User: The target is a GTP-binding protein from a Rhodospirillaceae bacterium.

Target sequence: MGTHHDLAQDFPELKDDIHAMKMADAHFRRLAEEYEAVCKELHRAQDGAGVMDDAHAEELKKQRVTLKDDLFAMLRLHQAAQQKAAV

Starting minibinder sequence: SPSAARRILSEILELAYLSRRWRRYVRDNPDPRTVAIIEREFIRVAQELKREIERSDLSEDDRELRRLARRYLRRLIRRARDVLRRARRRRRRR

The two are predicted to dock like this:
């Protein structure tokens, strides 16, 4: 599943945590899928593969920031709940 | 305790998903009265979870979890309050 819009590409040190949370929690999985879809759509517009009006692009950029922040917070909470030491 | 930490994580994940679905609903259905009712209920639920975390039997090793959870819930509450504030402005302009 090596799309360049994968959440693991943004947080490579968290790759195992991302996989574990996708397997364990449907809510996290759906949010991660939404993030990846938003990133893919914005990337297509940047490469010229699609035409996107400015208002729609701005809305997607806002969603990308919010989703990324929420997903990162959830990953940090997951780490803290497992009490993983940075060993 | 490990079961308290897992329960708290699960509740926060559910609330985060609900916040996301609900922001989508509000964007698509911007009636200010309906938005205000839903946002107030979300704030009530988020504040209840914050109180539950404060009362929870989390160990010393879960101090970081407690801190991160409270910070995230405050962020969700702030988002809901901002939406509520904007809905009230739209109503007043009419």
């Amino acid at each position: 599943m090596g799309t360049h819009h994968d959440l693991a590409q943004d947080f490579p040190e968290l790759k195992d945590d991302i996989h574990a949370m996708k397997m364990a929690d449907a809510h996290f999985r759906r949010l991660a899928e939404e993030y990846e879809a938003v990133c893919k759509e914005l990337h297509r517009a940047q490469d010229g593969a699609g035409v996107m009006d400015d208002a729609h692009a701005e809305e997607l950029k806002k969603q990308r920031v919010t989703l990324k922040d929420d997903l990162f917070a959830m990953l940090r909470l997951h780490q803290a709940a497992q009490q993983k030491a940075a060993v | 305790s490990p079961s308290a930490a897992r329960r708290i994580l699960s509740e926060i994940l559910e609330l985060a998903y609900l916040s996301r679905r609900w922001r989508r609903y509000v964007r698509d259905n911007p009636d200010p009265r309906t938005v205000a009712i839903i946002e107030r209920e979300f704030i009530r639920v988020a504040q209840e979870l914050k109180r539950e975390i404060e009362r929870s039997d989390l160990s010393e090793d879960d101090r970081e979890l407690r801190r991160l959870a409270r910070r995230y819930l405050r962020r969700l509450i702030r988002r809901a309050r901002d939406v509520l504030r904007r809905a009230r402005r739209r109503r007043r302009r009419r």

Every structure and binding outcome here comes from computation, not measurement.

The first step is Glu14→Ser in the binder's first helix, where the glutamate rests against the target's His27. What happens?

Expert: Predicted affinity is about the same. Serine forms a hydrogen bond to His27, apparently an even trade for the longer side chain's packing. The starting design remains the running best.

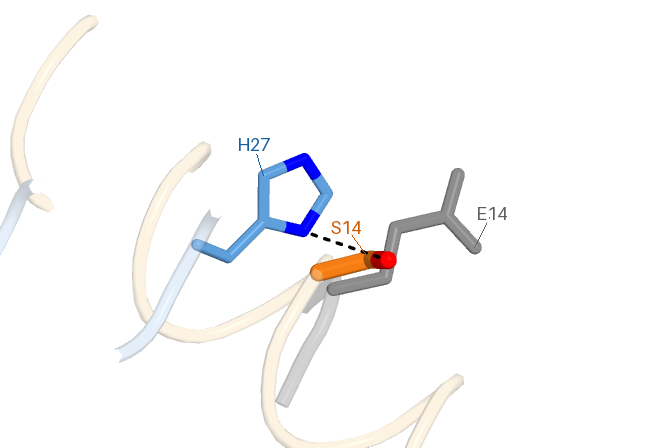
Glu14→Ser beside the target's His27, with the old side chain in gray, the new one in orange and target residues in blue. These views use one predicted model apiece and draw its polar contacts as dashes; the text goes by what most predictions agree on, which may be fewer bonds.

User: Binder Tyr17, also in the first helix, lies against the target's His27, Arg30 and Leu31. What does Tyr17→Trp do?

Expert: It is computed to be unfavorable, so tyrosine stays. Tryptophan touches the same residues, but binder Ala5 and Leu65 both lose the target's Ala81. The larger ring may shift the binder enough to loosen that distant end.

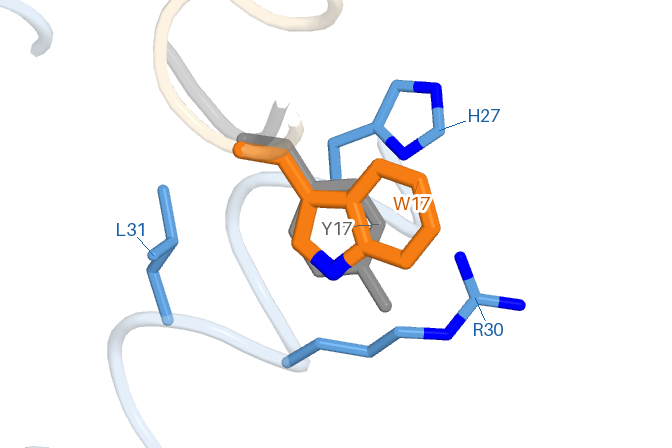
Tyr17→Trp with the target's His27, Arg30 and Leu31.

User: In the binder's third helix, Tyr72 hydrogen-bonds to the target's Asp70 and packs against it and Ala73. How does Tyr72→Lys fare?

Expert: The result is a large predicted loss, and the edit is dropped. No reliable bound arrangement emerges, so lysine's contacts are unknown. It could in principle pair with Asp70, but a flexible, charged chain probably cannot replace the ring's flat packing surface.

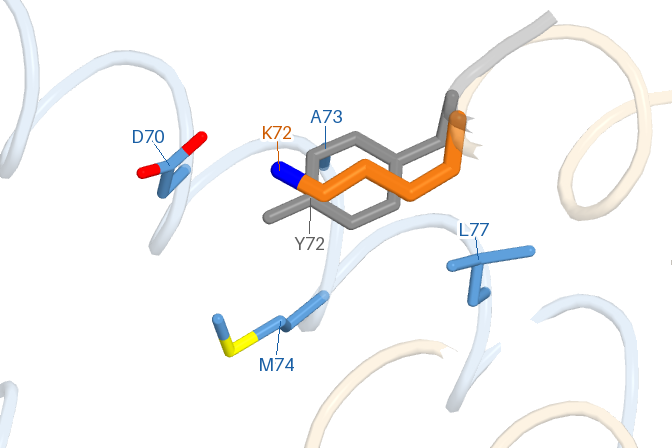
Tyr72→Lys laid onto the earlier design's pose, with the target's Asp70, Ala73, Met74 and Leu77.

User: What about Asp62→Phe? This binder loop residue only grazes the target's Ala80.

Expert: Predicted affinity is higher, and this becomes the running best. Phenylalanine packs against the target's Ala81 and Gln83, and binder Glu64 now meets Ala80. Binder Ile12 and Leu68 lose Leu77, and Arg20 stops packing on Gln63. The benefit likely comes from covering the end of the target's helix with a nonpolar ring, which aspartate cannot offer.

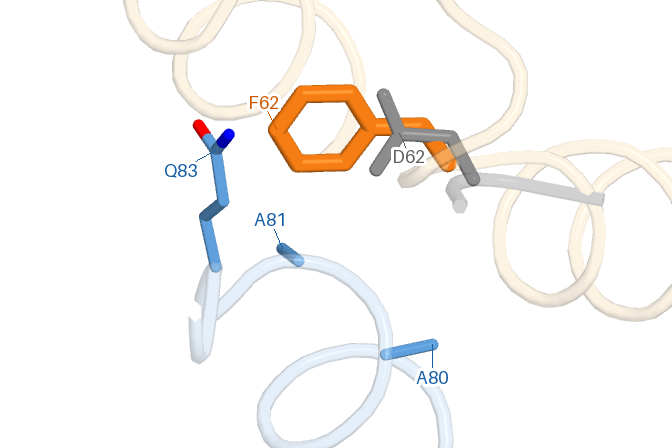
Asp62→Phe with the target's Ala80, Ala81 and Gln83.

User: With Phe62 in place, the next edit is Leu9→Val in the first helix. The leucine touches the target's Leu77, His78 and Ala81.

Expert: The edit is predicted to be tolerated, without improving on the running best, so it is not kept. Valine reaches only Leu77, while binder Ile12 regains Leu77 and Asp61 meets the target's Lys84. Those contacts may offset the shorter reach.

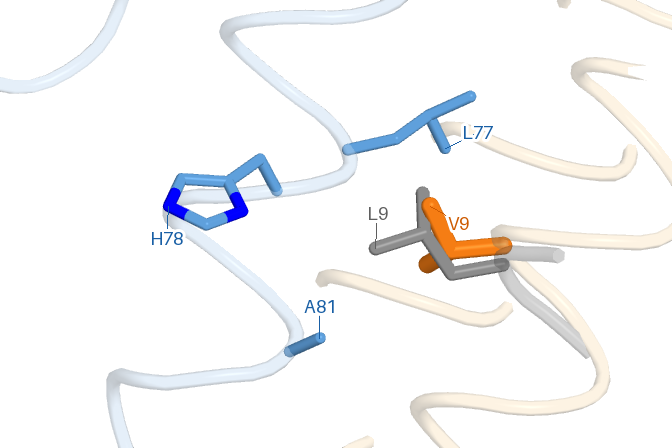
Leu9→Val with the target's Leu77, His78 and Ala81.

User: Farther along that helix, Arg27 forms a salt bridge with the target's Glu59. What comes of Arg27→Asn?

Expert: The predicted effect is neutral, and arginine stays. Asparagine hardly reaches Glu59; elsewhere, binder Ile12 picks up Leu77 and Leu9 loses Ala81. The bridge lies at the edge of the interface, where competition from water probably limits its value.

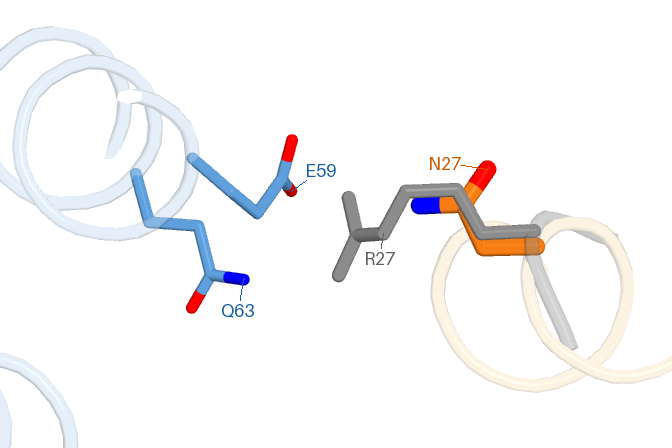
Arg27→Asn with the target's Glu59 and Gln63.

User: Leu65, in the binder's third helix, sits against the target's Leu77, Ala80 and Ala81. How does Leu65→Trp compare?

Expert: Predicted affinity is essentially unchanged, leaving the running best as it is. Tryptophan keeps those partners and adds a hydrogen bond to the backbone of Leu77. Other packing rearranges: binder Leu13, for example, trades the target's Met21 for Phe28. The site seems to have room for a larger hydrophobic group without rewarding it.

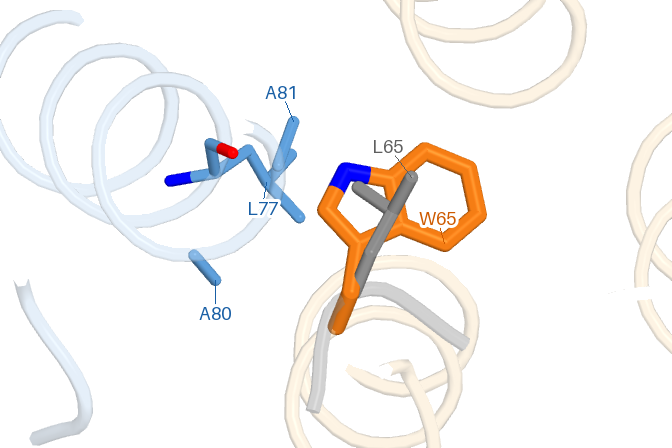
Leu65→Trp with the target's Leu77, Ala80 and Ala81.

User: And Leu65→Lys, replacing the same leucine on Leu77, Ala80 and Ala81?

Expert: That is predicted to be severely damaging and is discarded. The complex cannot be modelled with confidence. Since both leucine and tryptophan fit, the likely problem is the cost of pulling a charged group out of water and onto a nonpolar patch.

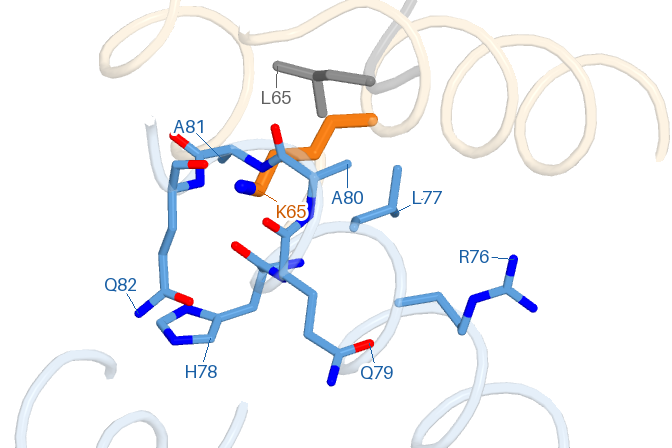
Leu65→Lys laid onto the earlier design's pose, with the target's Arg76 through Gln82.

User: Back at binder Tyr17, which covers the target's His27, Arg30 and Leu31, what does Tyr17→Arg give?

Expert: Predicted affinity is far lower, so tyrosine is retained. Arginine touches only His27. Among other shifts, binder Leu13 loses Asp25 and Arg20 loses its hydrogen bond to Gln63. The new charge may be repelled by the target's Arg30, and Leu31 loses its aromatic partner. Together with the tryptophan result, this suggests a preference for a ring of about tyrosine's size.

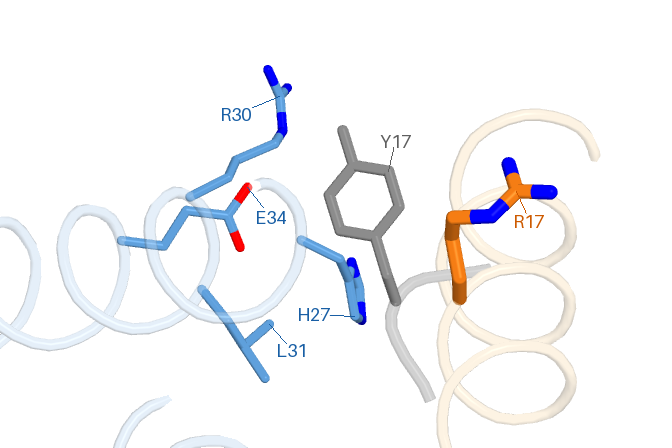
Tyr17→Arg with the target's His27, Arg30, Leu31 and Glu34.

User: Leu13, in the binder's first helix, contacts the target's Met21, Asp25 and Met74. What is the outcome of Leu13→Glu?

Expert: The predicted effect is strongly negative, and the edit is set aside. With no dependable docked structure, the explanation is an inference: glutamate would bury a negative charge between methionines and close to the like charge of Asp25.

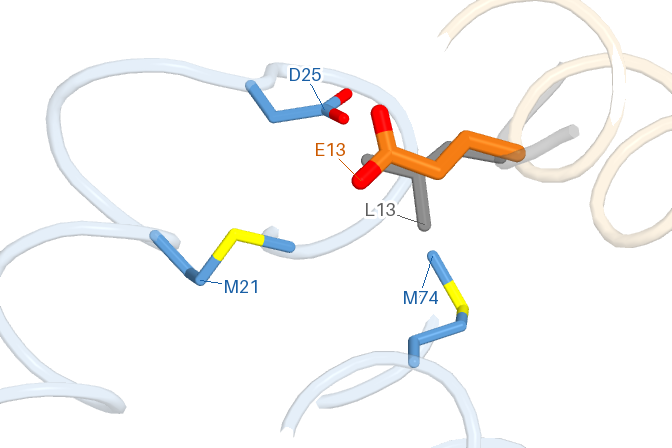
Leu13→Glu with the target's Met21, Asp25 and Met74.

User: Next door, Glu14→Gly removes the binder side chain that leans on the target's His27. Does it matter?

Expert: Hardly: the edit is computed to be neutral and is not carried forward. Glycine makes only a glancing contact with His27. As serine is also tolerated, this side chain probably contributes little.

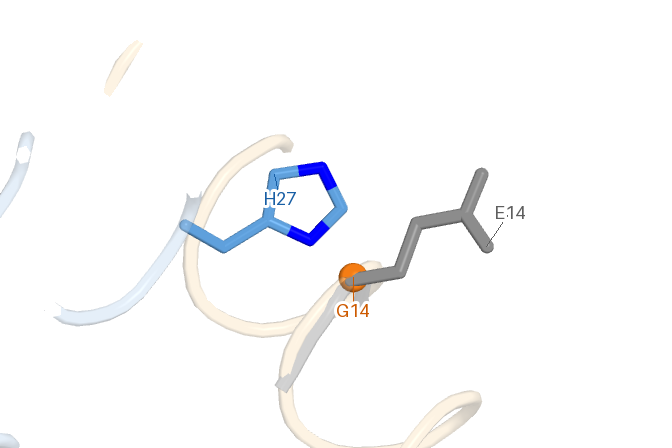
Glu14→Gly with the target's His27.

User: Arg79, in the binder's third helix, makes a salt bridge with the target's Asp70. How about Arg79→Tyr?

Expert: This is a predicted loss, so arginine stays. Tyrosine finds no lasting contact with the target. Binder Arg20 switches to Asp70 and Thr66, giving up its bridge to Glu34 and its hydrogen bond to Gln63. Removing this positive charge seems to disturb the wider polar network.

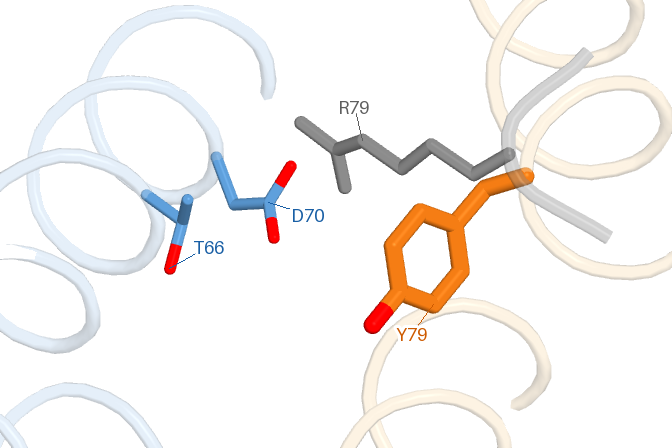
Arg79→Tyr with the target's Thr66 and Asp70.

User: One helical turn away, binder Arg75 also pairs with Asp70 in the running best. What follows from Arg75→Gln?

Expert: There is no clear predicted gain or loss, and the running best stands. Glutamine has no stable target partner, while binder Arg20 and Leu68 recover their packing on Gln63 and Leu77. With Arg79 still available to Asp70, Arg75 is probably redundant.

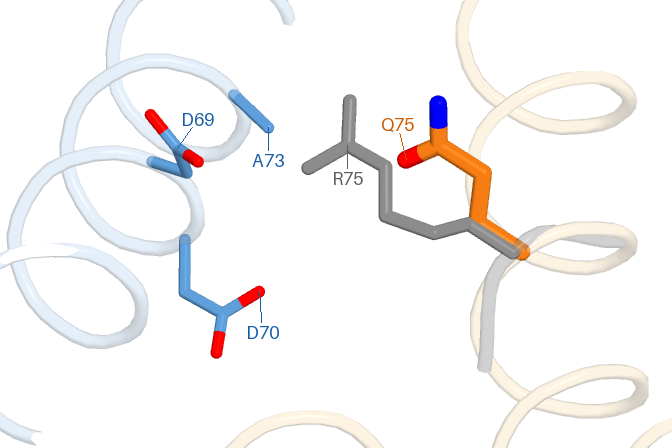
Arg75→Gln with the target's Asp69, Asp70 and Ala73.

User: The next step is Leu13→Val, again replacing the binder leucine that meets the target's Met21, Asp25 and Met74.

Expert: It is predicted to be advantageous and joins Phe62 in the new running best. Valine keeps Asp25 and Met74 and adds His27 and Phe28. Binder Leu9 takes over Met21 while releasing Ala81, Ile12 returns to Leu77, and Arg75 loses its bridge to Asp70. A compact side chain may let the helix settle more snugly, and unlike glutamate it keeps the site nonpolar.

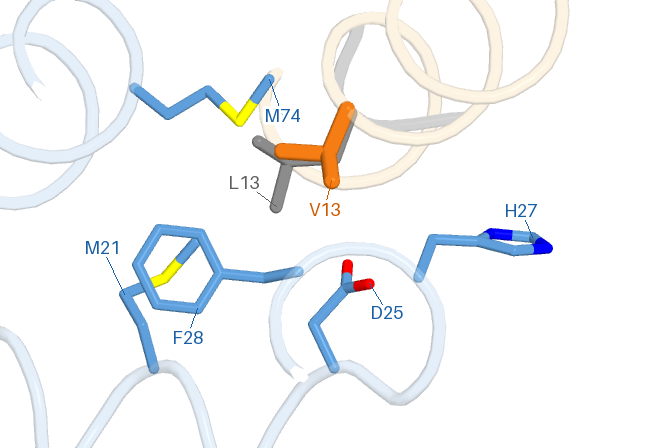
Leu13→Val with the target's Met21, Asp25, His27, Phe28 and Met74.

User: In this design, binder Ile12 packs against the target's Leu77. What does Ile12→Ser do?

Expert: The edit is computed to be unfavorable, and isoleucine is kept. Serine scarcely touches Leu77. It is probably too small and polar to continue the hydrophobic surface that binder Leu9 and Leu65 also present to that residue.

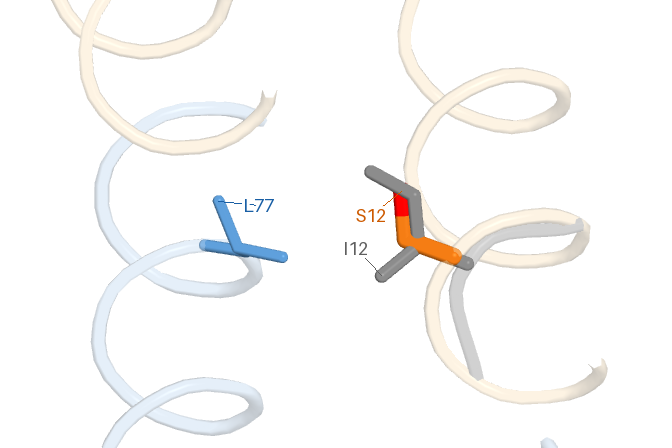
Ile12→Ser with the target's Leu77.

User: In the binder's loop, Asp61 just brushes the target's Gln83 and Lys84. How does Asp61→Gln turn out?

Expert: Predicted affinity holds steady, so the edit is not adopted. Glutamine reaches Lys84 and Ala85, but these lie in the target's tail, which may be too mobile for the extra contact to count.

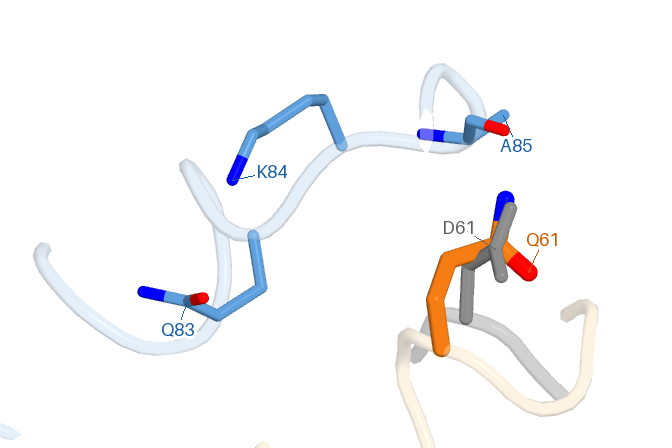
Asp61→Gln with the target's Gln83, Lys84 and Ala85.

User: Arg20, in the binder's first helix, packs on the target's Leu31, Glu34 and Leu67, forms a salt bridge with Glu34 and hydrogen-bonds to Gln63. What about Arg20→Asn?

Expert: The swap is predicted to be tolerated, with no advantage, and arginine remains. Asparagine keeps Leu31 and hydrogen-bonds to Asp70, while binder Ala16 meets Met74 and Arg23 meets Thr66. These new contacts may compensate, showing that a well-connected residue can still be replaceable.

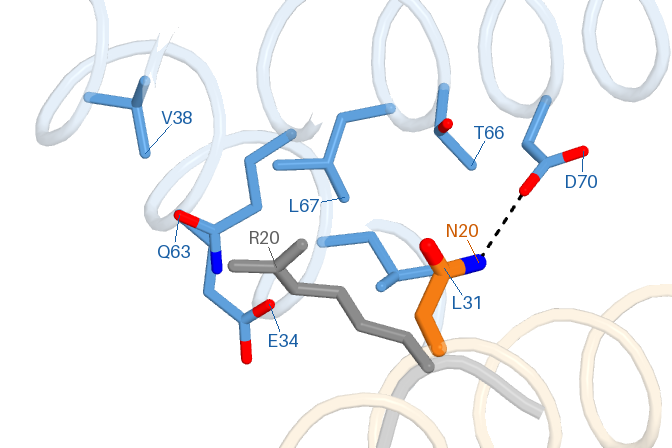
Arg20→Asn with the target's Leu31, Glu34, Gln63, Leu67 and Asp70.

User: Which design is best overall, and what does this target want from a binder?

Expert: The best carries Leu13→Val + Asp62→Phe, a large predicted gain over the start, with a confidently modelled interface.

Final sequence: SPSAARRILSEIVELAYLSRRWRRYVRDNPDPRTVAIIEREFIRVAQELKREIERSDLSEDFRELRRLARRYLRRLIRRARDVLRRARRRRRRR

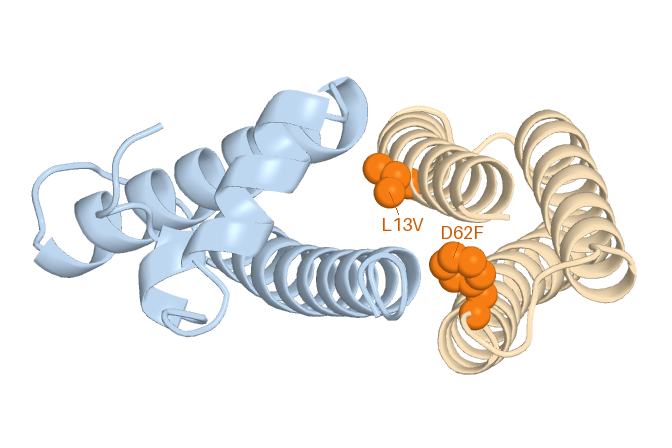
The whole final complex, with the target in pale blue, the binder in pale orange and side chains that differ from the start as orange spheres.

The predictions favor a mostly nonpolar face built from the binder's first and third helices. Binder position 13 does best with compact valine against the target's Phe28 and Met74. Positions 12 and 65 need hydrophobic side chains on the target's Leu77, with leucine or tryptophan acceptable at 65, and phenylalanine at 62 extends this surface over Ala81. Tyrosine is preferred at 17, against the target's His27, Arg30 and Leu31, and at 72, against Asp70 and Ala73. Arginine at 79 supplies a useful charge partner for Asp70.

Binder positions 9, 14, 20, 27, 61 and 75 tolerate the edits tried, each made on its own. The predictions argue most strongly against the charged replacements: glutamate at 13, arginine at 17 and lysine at 65 or 72. They also disfavor enlarging the ring at 17, putting a small polar residue at 12, or exchanging Arg79 for tyrosine.